The starting design is an antibody Fv set against a DUF3783 domain-containing protein from Eubacteriales.

Target sequence: MALVLYHVEDAAKEKQLSALCRELHLTARRLTNADRDRAVAALCGEKVNANVQKAPAGYKLPEVLIFSGFAGEMLDVFLAAYKKAGIAPIPLKAVHTEYNNKWSLYTLCEELRREHAAMLLRGSFGK

Starting design: VH: EVQLVESGGGLVQPGGSLRLSCAASGYTQLYYATHWVRQAPGKGLEWVARVLTFPGYISYNQKFKGRFTLSVDNSKNTAYLQMNSLRAEDTAVYYCARNRLKWWGQGTLVTVSS VL: DIQMTQSPSSLSASVGDRVTITCRSSQSLSSFFMLESVHWYQQKPGKAPKLLIYTVDKLKSGVPSRFSGSGSGTDFTLTISSLQPEDFATYFCSQGKNAPRTFGQGTKVEIK

Modelled complex:
């Protein structure tokens, strides 16, 4: 099942994102800060037995998109349609993989943040 | 089983035009891309463009901007590559491919010679 | 554009040899967060390329298990554990992280 897991800060952006997912026949699932200590696998509906690193007190999720169960070029379609719809960018994006399956949402977001920052410092984030 | 068949290649003079077709069968997924990749004789592979079959979004290698135009006819499960202002260096076998270049056609030869 | 540099450009080997082909990208391709990064193709004279390995290390269905892929960051490797007569071909790596998709220049594997 193709899922888009999301955390966004703006109700208007959430409405745009939900409409896009509906148009593309994708299931959208909202994440809240209550999910910060849950494994990515569990958020994607899998049964998982994993000890995950918990977020520090006061942690607040960044805006993030997580894609699970995408086949073929469906991710390319989503990203192109997102851009065409004019929705404000969400730089932190991840695919649910075997490598991050047992991470907490907190860990995934912080690794994404670090990867994104490294890309900006190298200037490799151009078009 | 996915099958891709290119057609429309041939001999053309410099400055001329040619339209290549990529007909596909056996593919049942709603969301995919058709890519064009070319190979000059004895040379490596060069990505030309791709179209996402829904909703028809296109991306070009900037090298070919303005000369090559990609289009689709979803009712015929066919993608087209219109090539204009052809030059000798455009001589190559042109392949279509799908699903992140997982499946390839047999290729069609384009020869640009005076 | 992301440049892909293959090494060696050609090699001669005997049936049964272990063959290693490397590919270096001008930018990091590995991510714990994205699936599409490096793919490997086999091409025989007069034929279209065939996908062998996708997403660094995943074997396409029907490809013999003697083929394997590995790597991360900027360095990637295709290995043929025991070369067979049908494996004499040209091999290409590719990246699909950024458009335009780009390919290495190829490694021709010839019979000794």
């Amino acid at each position: 099942m193709a899922l888009v897991l999301y955390h966004v800060e703006d109700a208007a952006k959430e409405k745009q994102l939900s409409a896009l997912c509906r148009e593309l026949h994708l299931t959208a699932r909202r994440l809240t800060n209550a999910d910060r200590d849950r494994a990515v696998a569990a958020l994607c509906g899998e049964k998982v037995n994993a000890n995950v690193q918990k977020a520090p007190a006061g942690y607040k999720l960044p805006e993030v998109l997580i894609f699970s169960g995408f086949a073929g070029e469906m991710l390319d379609v989503f990203l192109a349609a997102y851009k065409k719809a004019g929705i404000a960018p969400i730089p932190l994006k991840a695919v649910h993989t075997e490598y991050n399956n047992k991470w907490s949402l907190y860990t995934l977001c912080e690794e994404l943040r670090r990867e994104h920052a490294a890309m900006l410092l190298r200037g490799s984030f151009g078009k | 089983e996915v099958q891709l068949v290119e057609s429309g290649g041939g001999l053309v003079q410099p400055g001329g035009s040619l339209r290549l077709s990529c007909a596909a069968s056996g593919y049942t997924q709603l969301y995919y891309a058709t890519h064009w990749v070319r190979q000059a004789p004895g040379k490596g592979l060069e990505w030309v463009a791709r179209v996402l079959t829904f909703p028809g979004y296109i991306s070009y290698n900037q090298k070919f901007k303005g000369r090559f135009t990609l289009s689709v006819d979803n009712s015929k499960n066919t993608a087209y590559l219109q090539m204009n202002s052809l030059r000798a260096e455009d001589t190559a076998v042109y392949y279509c491919a799908r699903n992140r270049l997982k499946w390839w056609g047999q290729g069609t030869l384009v020869t640009v010679s005076s | 554009d992301i440049q892909m540099t293959q090494s060696p450009s050609s090699l001669s080997a005997s049936v049964g040899d272990r063959v290693t082909i490397t590919c270096r990208s001008s930018q990091s391709l590995s991510s714990f967060f994205m699936l599409e990064s490096v793919h490997w193709y086999q091409q025989k004279p007069g034929k279209a390329p065939k996908l062998l390995i996708y997403t660094v290390d995943k074997l396409k269905s029907g490809v013999p298990s003697r083929f394997s892929g590995s790597g991360s960051g900027t360095d990637f490797t295709l290995t043929i554990s025991s070369l067979q007569p049908e494996d004499f071909a040209t091999y290409f790596c590719s990246q699909g992280k950024n458009a335009p998709r780009t390919f290495g220049q190829g490694t021709k594997v010839e019979i000794k």

All structures and effects here are computed, and none has been confirmed by experiment. Numbering is sequential along each chain and follows no antibody scheme.

The heavy chain covers a mostly helical patch. Heavy-chain A33, H35 and R100 hydrogen-bond to target E73, and R100 also forms a salt bridge with target D76. Heavy-chain Y31, L52, F54 and Y57 spread over a surface that includes target L24, M74, V77 and A80. The light chain binds through CDR-L1, whose residues 31 to 35 lie around target V95, W103 and E115.

## Mutant 1: R100Q and F33W

With heavy-chain R100Q and light-chain F33W, the binder is predicted to bind about as strongly as the starting design, which remains the working design. Q100 gives up the salt bridge to target D76 but keeps its hydrogen bonds to G72 and E73. W33 leaves the patch around target W103 for L79 and K93, still bonded to the V95 backbone. The salt bridge may be dispensable, though the mutations could also offset each other.

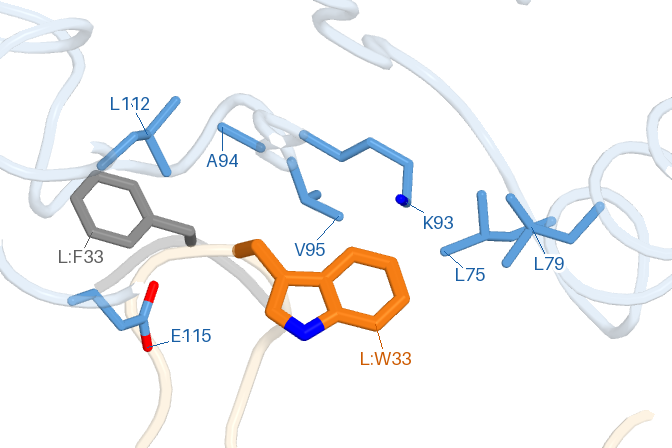
Light-chain F33W, with the old side chain in gray, the new in orange, and target residues including L79, K93 and V95 in blue. Only one of the repeated predictions is pictured each time, with dashes for its possible hydrogen bonds; a bond that most other predictions lack is treated as absent in the text.

## Mutant 2: K58N

Predicted binding strength for light-chain K58N is lower than for the working design. The CDR-L2 lysine only grazes target E98, and the mutant cannot be placed reliably. Losing a positive charge near that glutamate is a plausible cause.

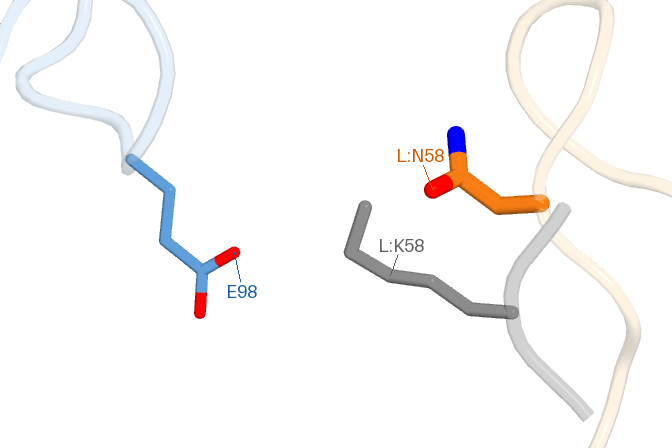
Light-chain K58N beside target E98.

## Mutant 3: Y31I and F32I

Adding heavy-chain Y31I and light-chain F32I is expected to weaken binding. Y31 rests on target M74 and V77 and bonds to the L24 backbone, while F32 lies against target Y99 and W103. Branched isoleucines may fit these surfaces less well than flat rings, but the mutant has no dependable pose, and neither mutation can be singled out.

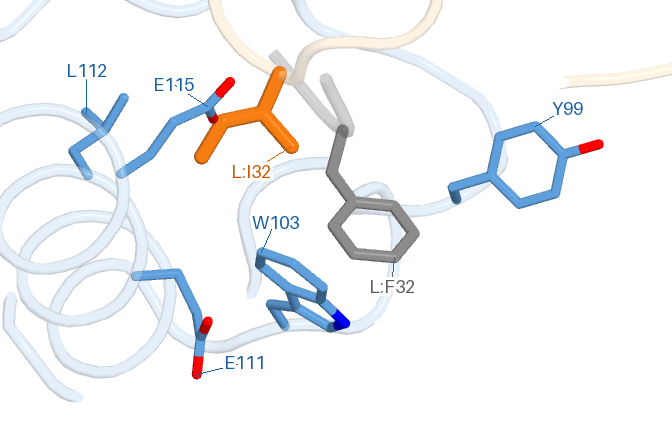
Light-chain F32I with target Y99, W103 and nearby residues.

## Mutant 4: F32S

In the model, light-chain F32S seems not to matter for binding, and it is not kept. Serine gives up the packing on target Y99 and W103 and the bonds to T97 and N100. It bonds to target E115 instead, as light-chain S31 lets go of that residue. The even trade suggests that the ring is not essential.

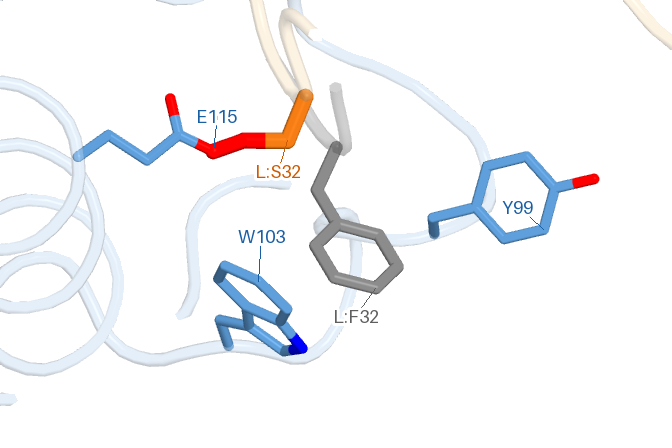
Light-chain F32S with target Y99, W103 and E115.

## Mutant 5: F54Y

The heavy-chain F54Y mutant is predicted to show stronger binding and becomes the working design. Phenylalanine touches only target L24. Tyrosine keeps that contact, extends to target V77 and A81, and hydrogen-bonds to E23. Its hydroxyl probably anchors the ring across this hydrophobic patch. Nearby, heavy-chain Y31 moves its hydrogen bond from the backbone of target L24 to that of E23.

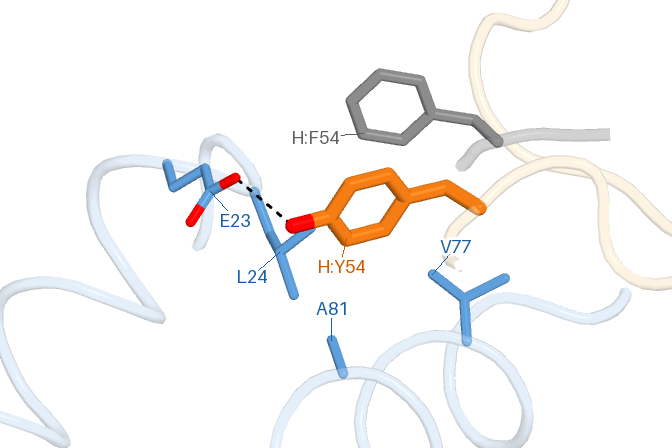
Heavy-chain F54Y with target E23, L24, V77 and A81.

## Mutant 6: Y31L and F33I

Heavy-chain Y31L with light-chain F33I lowers the predicted affinity. L31 retains the packing on target L24, M74 and V77 but has no hydroxyl for the E23 backbone. I33 loses the backbone bond to target V95 and leaves the W103 patch for L75 and K93. The binder shifts, and light-chain F32 reaches target L112 and E115. Either lost hydrogen bond could contribute to the decline.

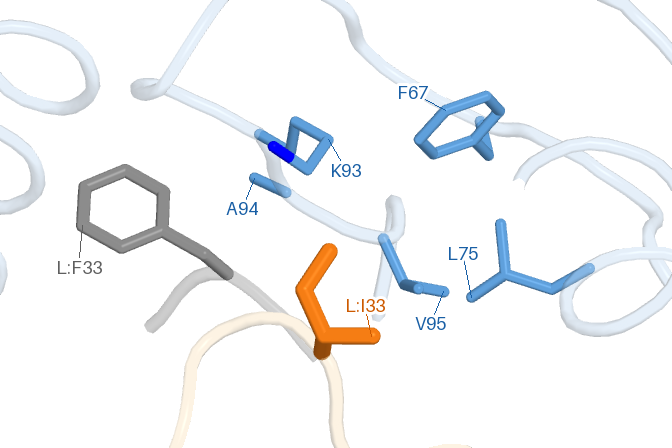
Light-chain F33I near target L75, K93 and V95, with the old binder laid onto the new pose.

## Mutant 7: Y31H and G96S

If the binder takes heavy-chain Y31H and light-chain G96S, it is expected to bind less strongly. Histidine still meets target M74 and V77 but loses L24 and the bond to the E23 backbone. Light-chain position 96 has no lasting target contact in either form. The shorter ring is the visible explanation, although an indirect effect of the serine remains possible.

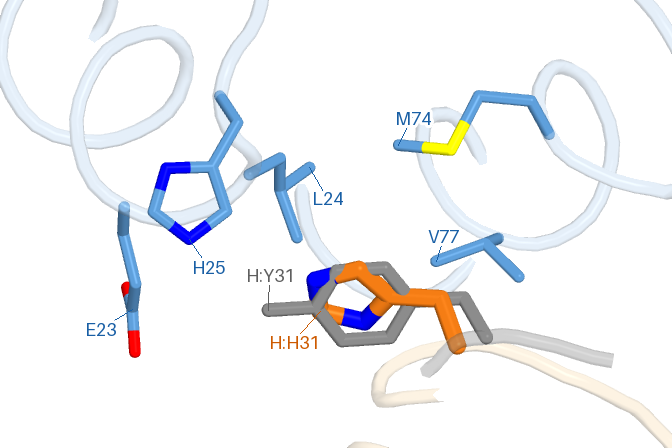
Heavy-chain Y31H with target E23, L24, H25, M74 and V77.

## Mutant 8: N99S and M34D

Heavy-chain N99S with light-chain M34D seems to hurt modelled binding. Position 99 loses its backbone hydrogen bond to target E73, and position 34 loses a faint contact with target V95. CDR-L1 also rearranges: light-chain F32 gains target V95, E111 and L112, while light-chain F33 releases target L112 and E115. A looser hold on E73 or a new charge near a hydrophobic surface could be responsible.

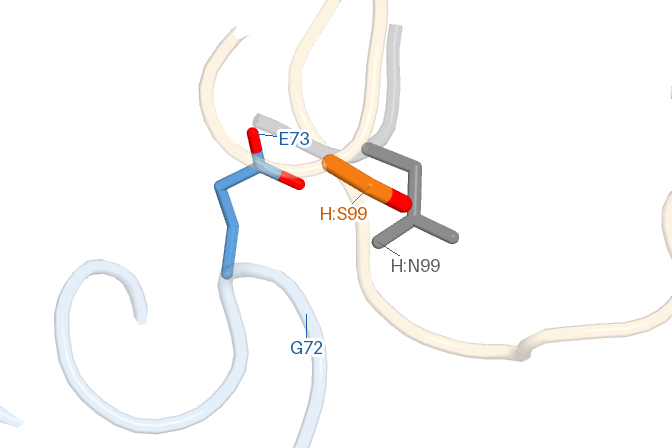
Heavy-chain N99S beside target G72 and E73.

## Mutant 9: L52P

The heavy-chain L52P mutant is predicted to bind far more weakly than the working design. Leucine sits against target D76 and V77, whereas the proline mutant yields no trustworthy pose. Proline shortens the side chain's reach and restricts the backbone, so it may both remove packing and distort CDR-H2.

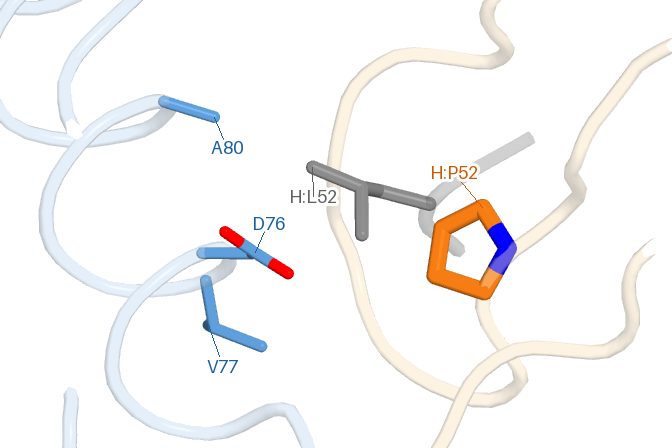
Heavy-chain L52P with target D76, V77 and A80.

## Mutant 10: F32L and E36R

Light-chain F32L and E36R make the binder more potent in the prediction, and both join the working design. L32 leaves target Y99 and settles among W103, L108, E111, L112 and E115, with its backbone bonded to V95 and E115. Where E36 has no stable contact, R36 lies against target Y99 and hydrogen-bonds to it. Light-chain F33 moves from target L112 and E115 to F67, L75 and L79. The loop appears to cover the surface better, though the gain cannot be assigned to one mutation.

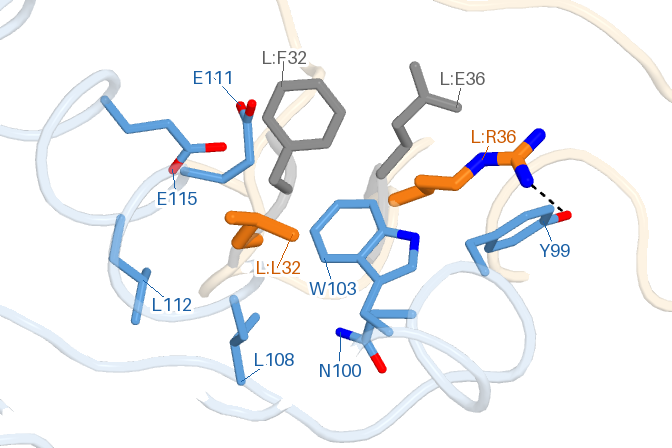
Light-chain F32L and E36R near target Y99, W103, L112 and E115, with the old binder laid onto the new pose.

## Mutant 11: L32F and F33Y

Given light-chain L32F and F33Y, the binder is expected to hold the target less strongly. F32 returns to target Y99 and W103, losing the backbone bonds to V95 and E115. Y33 withdraws from target F67, L75 and L79 and only brushes K93 and V95. Much of the loop's new arrangement is undone, perhaps because both side chains are larger.

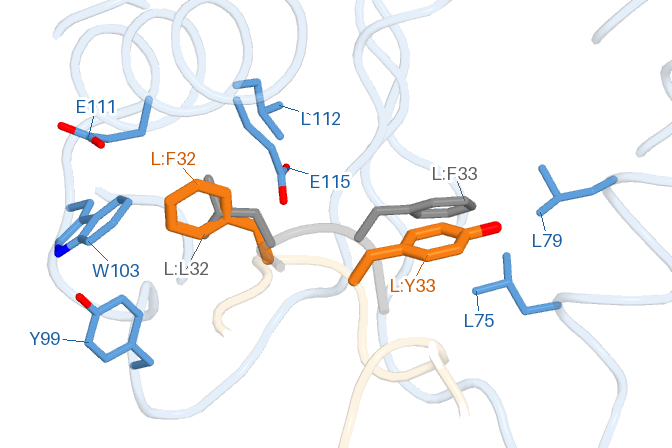
Light-chain L32F and F33Y with target residues including L75, L79, Y99 and W103.

## Mutant 12: L52G and F33Y

Computed binding strength for heavy-chain L52G with light-chain F33Y is far lower than for the working design. Glycine has no side chain to meet target D76 and V77. Y33 keeps target K93 and A94 but again loses F67, L75 and L79, a nonpolar group that may disfavor its hydroxyl. As the binder shifts, heavy-chain Y57 moves onto target D76 and V77, heavy-chain P55 leaves target A80 and K84, and heavy-chain N99 loses its bond to target E73.

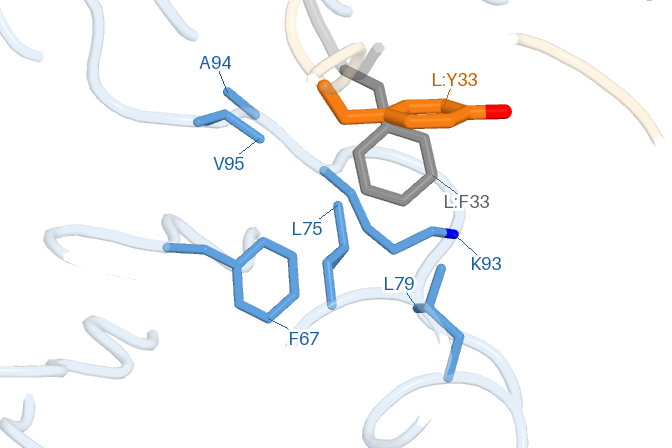
Light-chain F33Y with target F67, L75, L79, K93, A94 and V95.

## Mutant 13: F33L and L35P

Adding light-chain F33L and L35P is predicted to make binding much tighter, and both are carried forward. L33 keeps target F67, L75 and K93 while giving up L79 and A94. P35 holds target V95 and adds T97. Light-chain L32 and M34 gain target A94 and L75 respectively, while heavy-chain R100 loses its packing on target G72. These modest changes do not fully explain so large a gain. A smaller side chain and a stiffening proline may together help the loop adopt its bound shape.

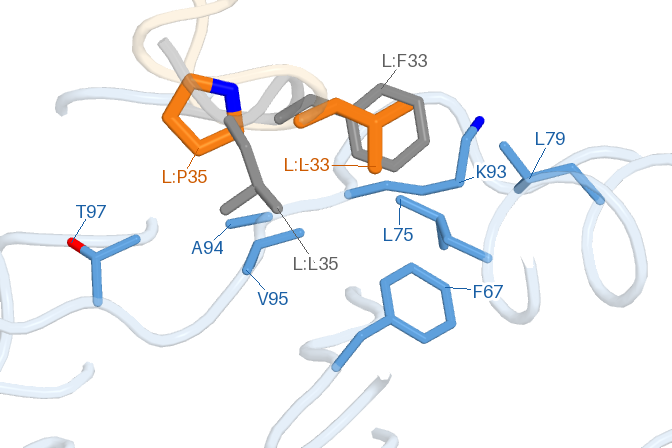
Light-chain F33L and L35P with target residues including F67, L75, K93, V95 and T97.

## Mutant 14: Y32D and L52I

Heavy-chain Y32D and L52I together appear to harm predicted binding. Y32 only skims target E73, and aspartate puts a like charge beside it. I52 keeps the contacts with target D76 and V77. Heavy-chain A33 loses its backbone bond to target E73, and heavy-chain Y54 lifts off target V77 and A81. Repulsion is a likely cause, though isoleucine's branching may contribute.

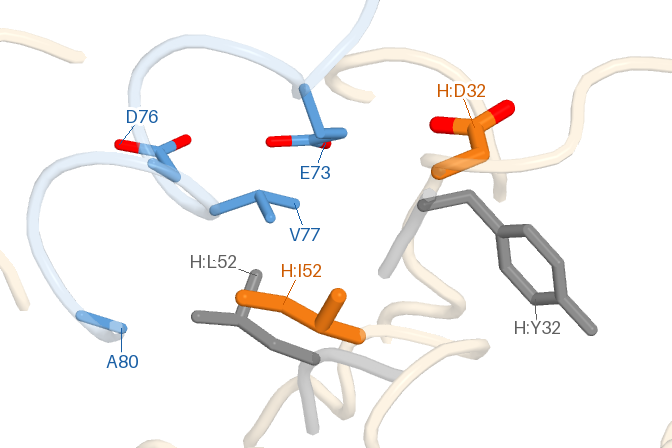
Heavy-chain L52I and Y32D with target E73, D76, V77 and A80.

## Mutant 15: Y31I and L32R

The mutant with heavy-chain Y31I and light-chain L32R is expected to show far weaker binding than the working design. I31 keeps target V77 but loses L24 and M74. R32 abandons the patch around target W103 and L112, along with its backbone bonds, and touches only Y99. Heavy-chain A33 and Y54 lose the same contacts as in mutant 14. Both chains seem to forfeit hydrophobic packing, and arginine is probably too long and polar for the leucine's site.

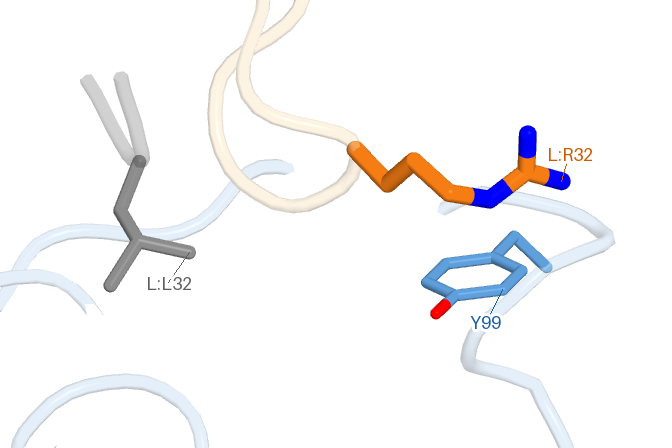
Light-chain L32R beside target Y99, with the old binder laid onto the new pose.

## What the target wants

The best design is mutant 13, which carries heavy-chain F54Y and light-chain F32L, F33L, L35P and E36R. It is predicted to bind far more strongly than the starting design, with a confidently modelled interface.

Final design: VH: EVQLVESGGGLVQPGGSLRLSCAASGYTQLYYATHWVRQAPGKGLEWVARVLTYPGYISYNQKFKGRFTLSVDNSKNTAYLQMNSLRAEDTAVYYCARNRLKWWGQGTLVTVSS VL: DIQMTQSPSSLSASVGDRVTITCRSSQSLSSLLMPRSVHWYQQKPGKAPKLLIYTVDKLKSGVPSRFSGSGSGTDFTLTISSLQPEDFATYFCSQGKNAPRTFGQGTKVEIK

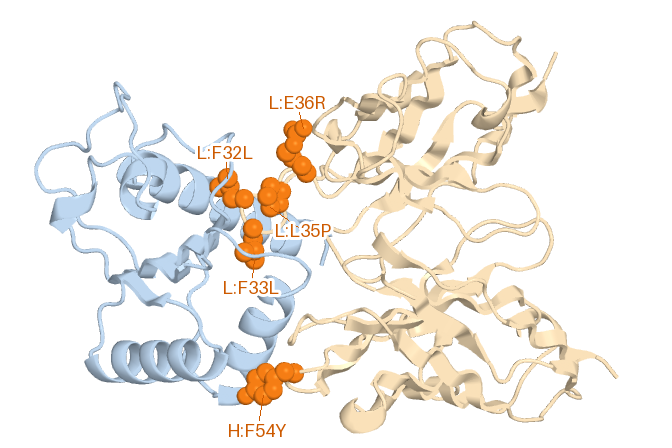
The final complex, with the target in pale blue, the binder in pale orange, and side chains that differ from the start as orange spheres.

On the heavy chain, the predictions favor tyrosines at 31 and 54 over the hydrophobic patch around target L24 and V77, with Y54 bonding to target E23. They also favor leucine at 52, against target D76 and V77. Heavy-chain A33, H35 and R100 supply hydrogen bonds to target E73, although the R100 salt bridge may be optional.

On the light chain, they favor leucines at 32 and 33, the first against target W103 and L112 with its backbone paired to V95, and the second against target F67 and L75. Light-chain proline at 35 covers target V95 and T97, and arginine at 36 engages target Y99. These mutations are supported as pairs, 32 with 36 and 33 with 35.

The predictions argue directly against heavy-chain L52P and against light-chain K58N, which removes a lysine that forms a salt bridge with target E98 in the final design. On evidence from paired mutations only, they also disfavor replacing heavy-chain Y31, glycine at heavy-chain 52, aspartate at heavy-chain 32 or light-chain 34, arginine at light-chain 32, and tyrosine at light-chain 33.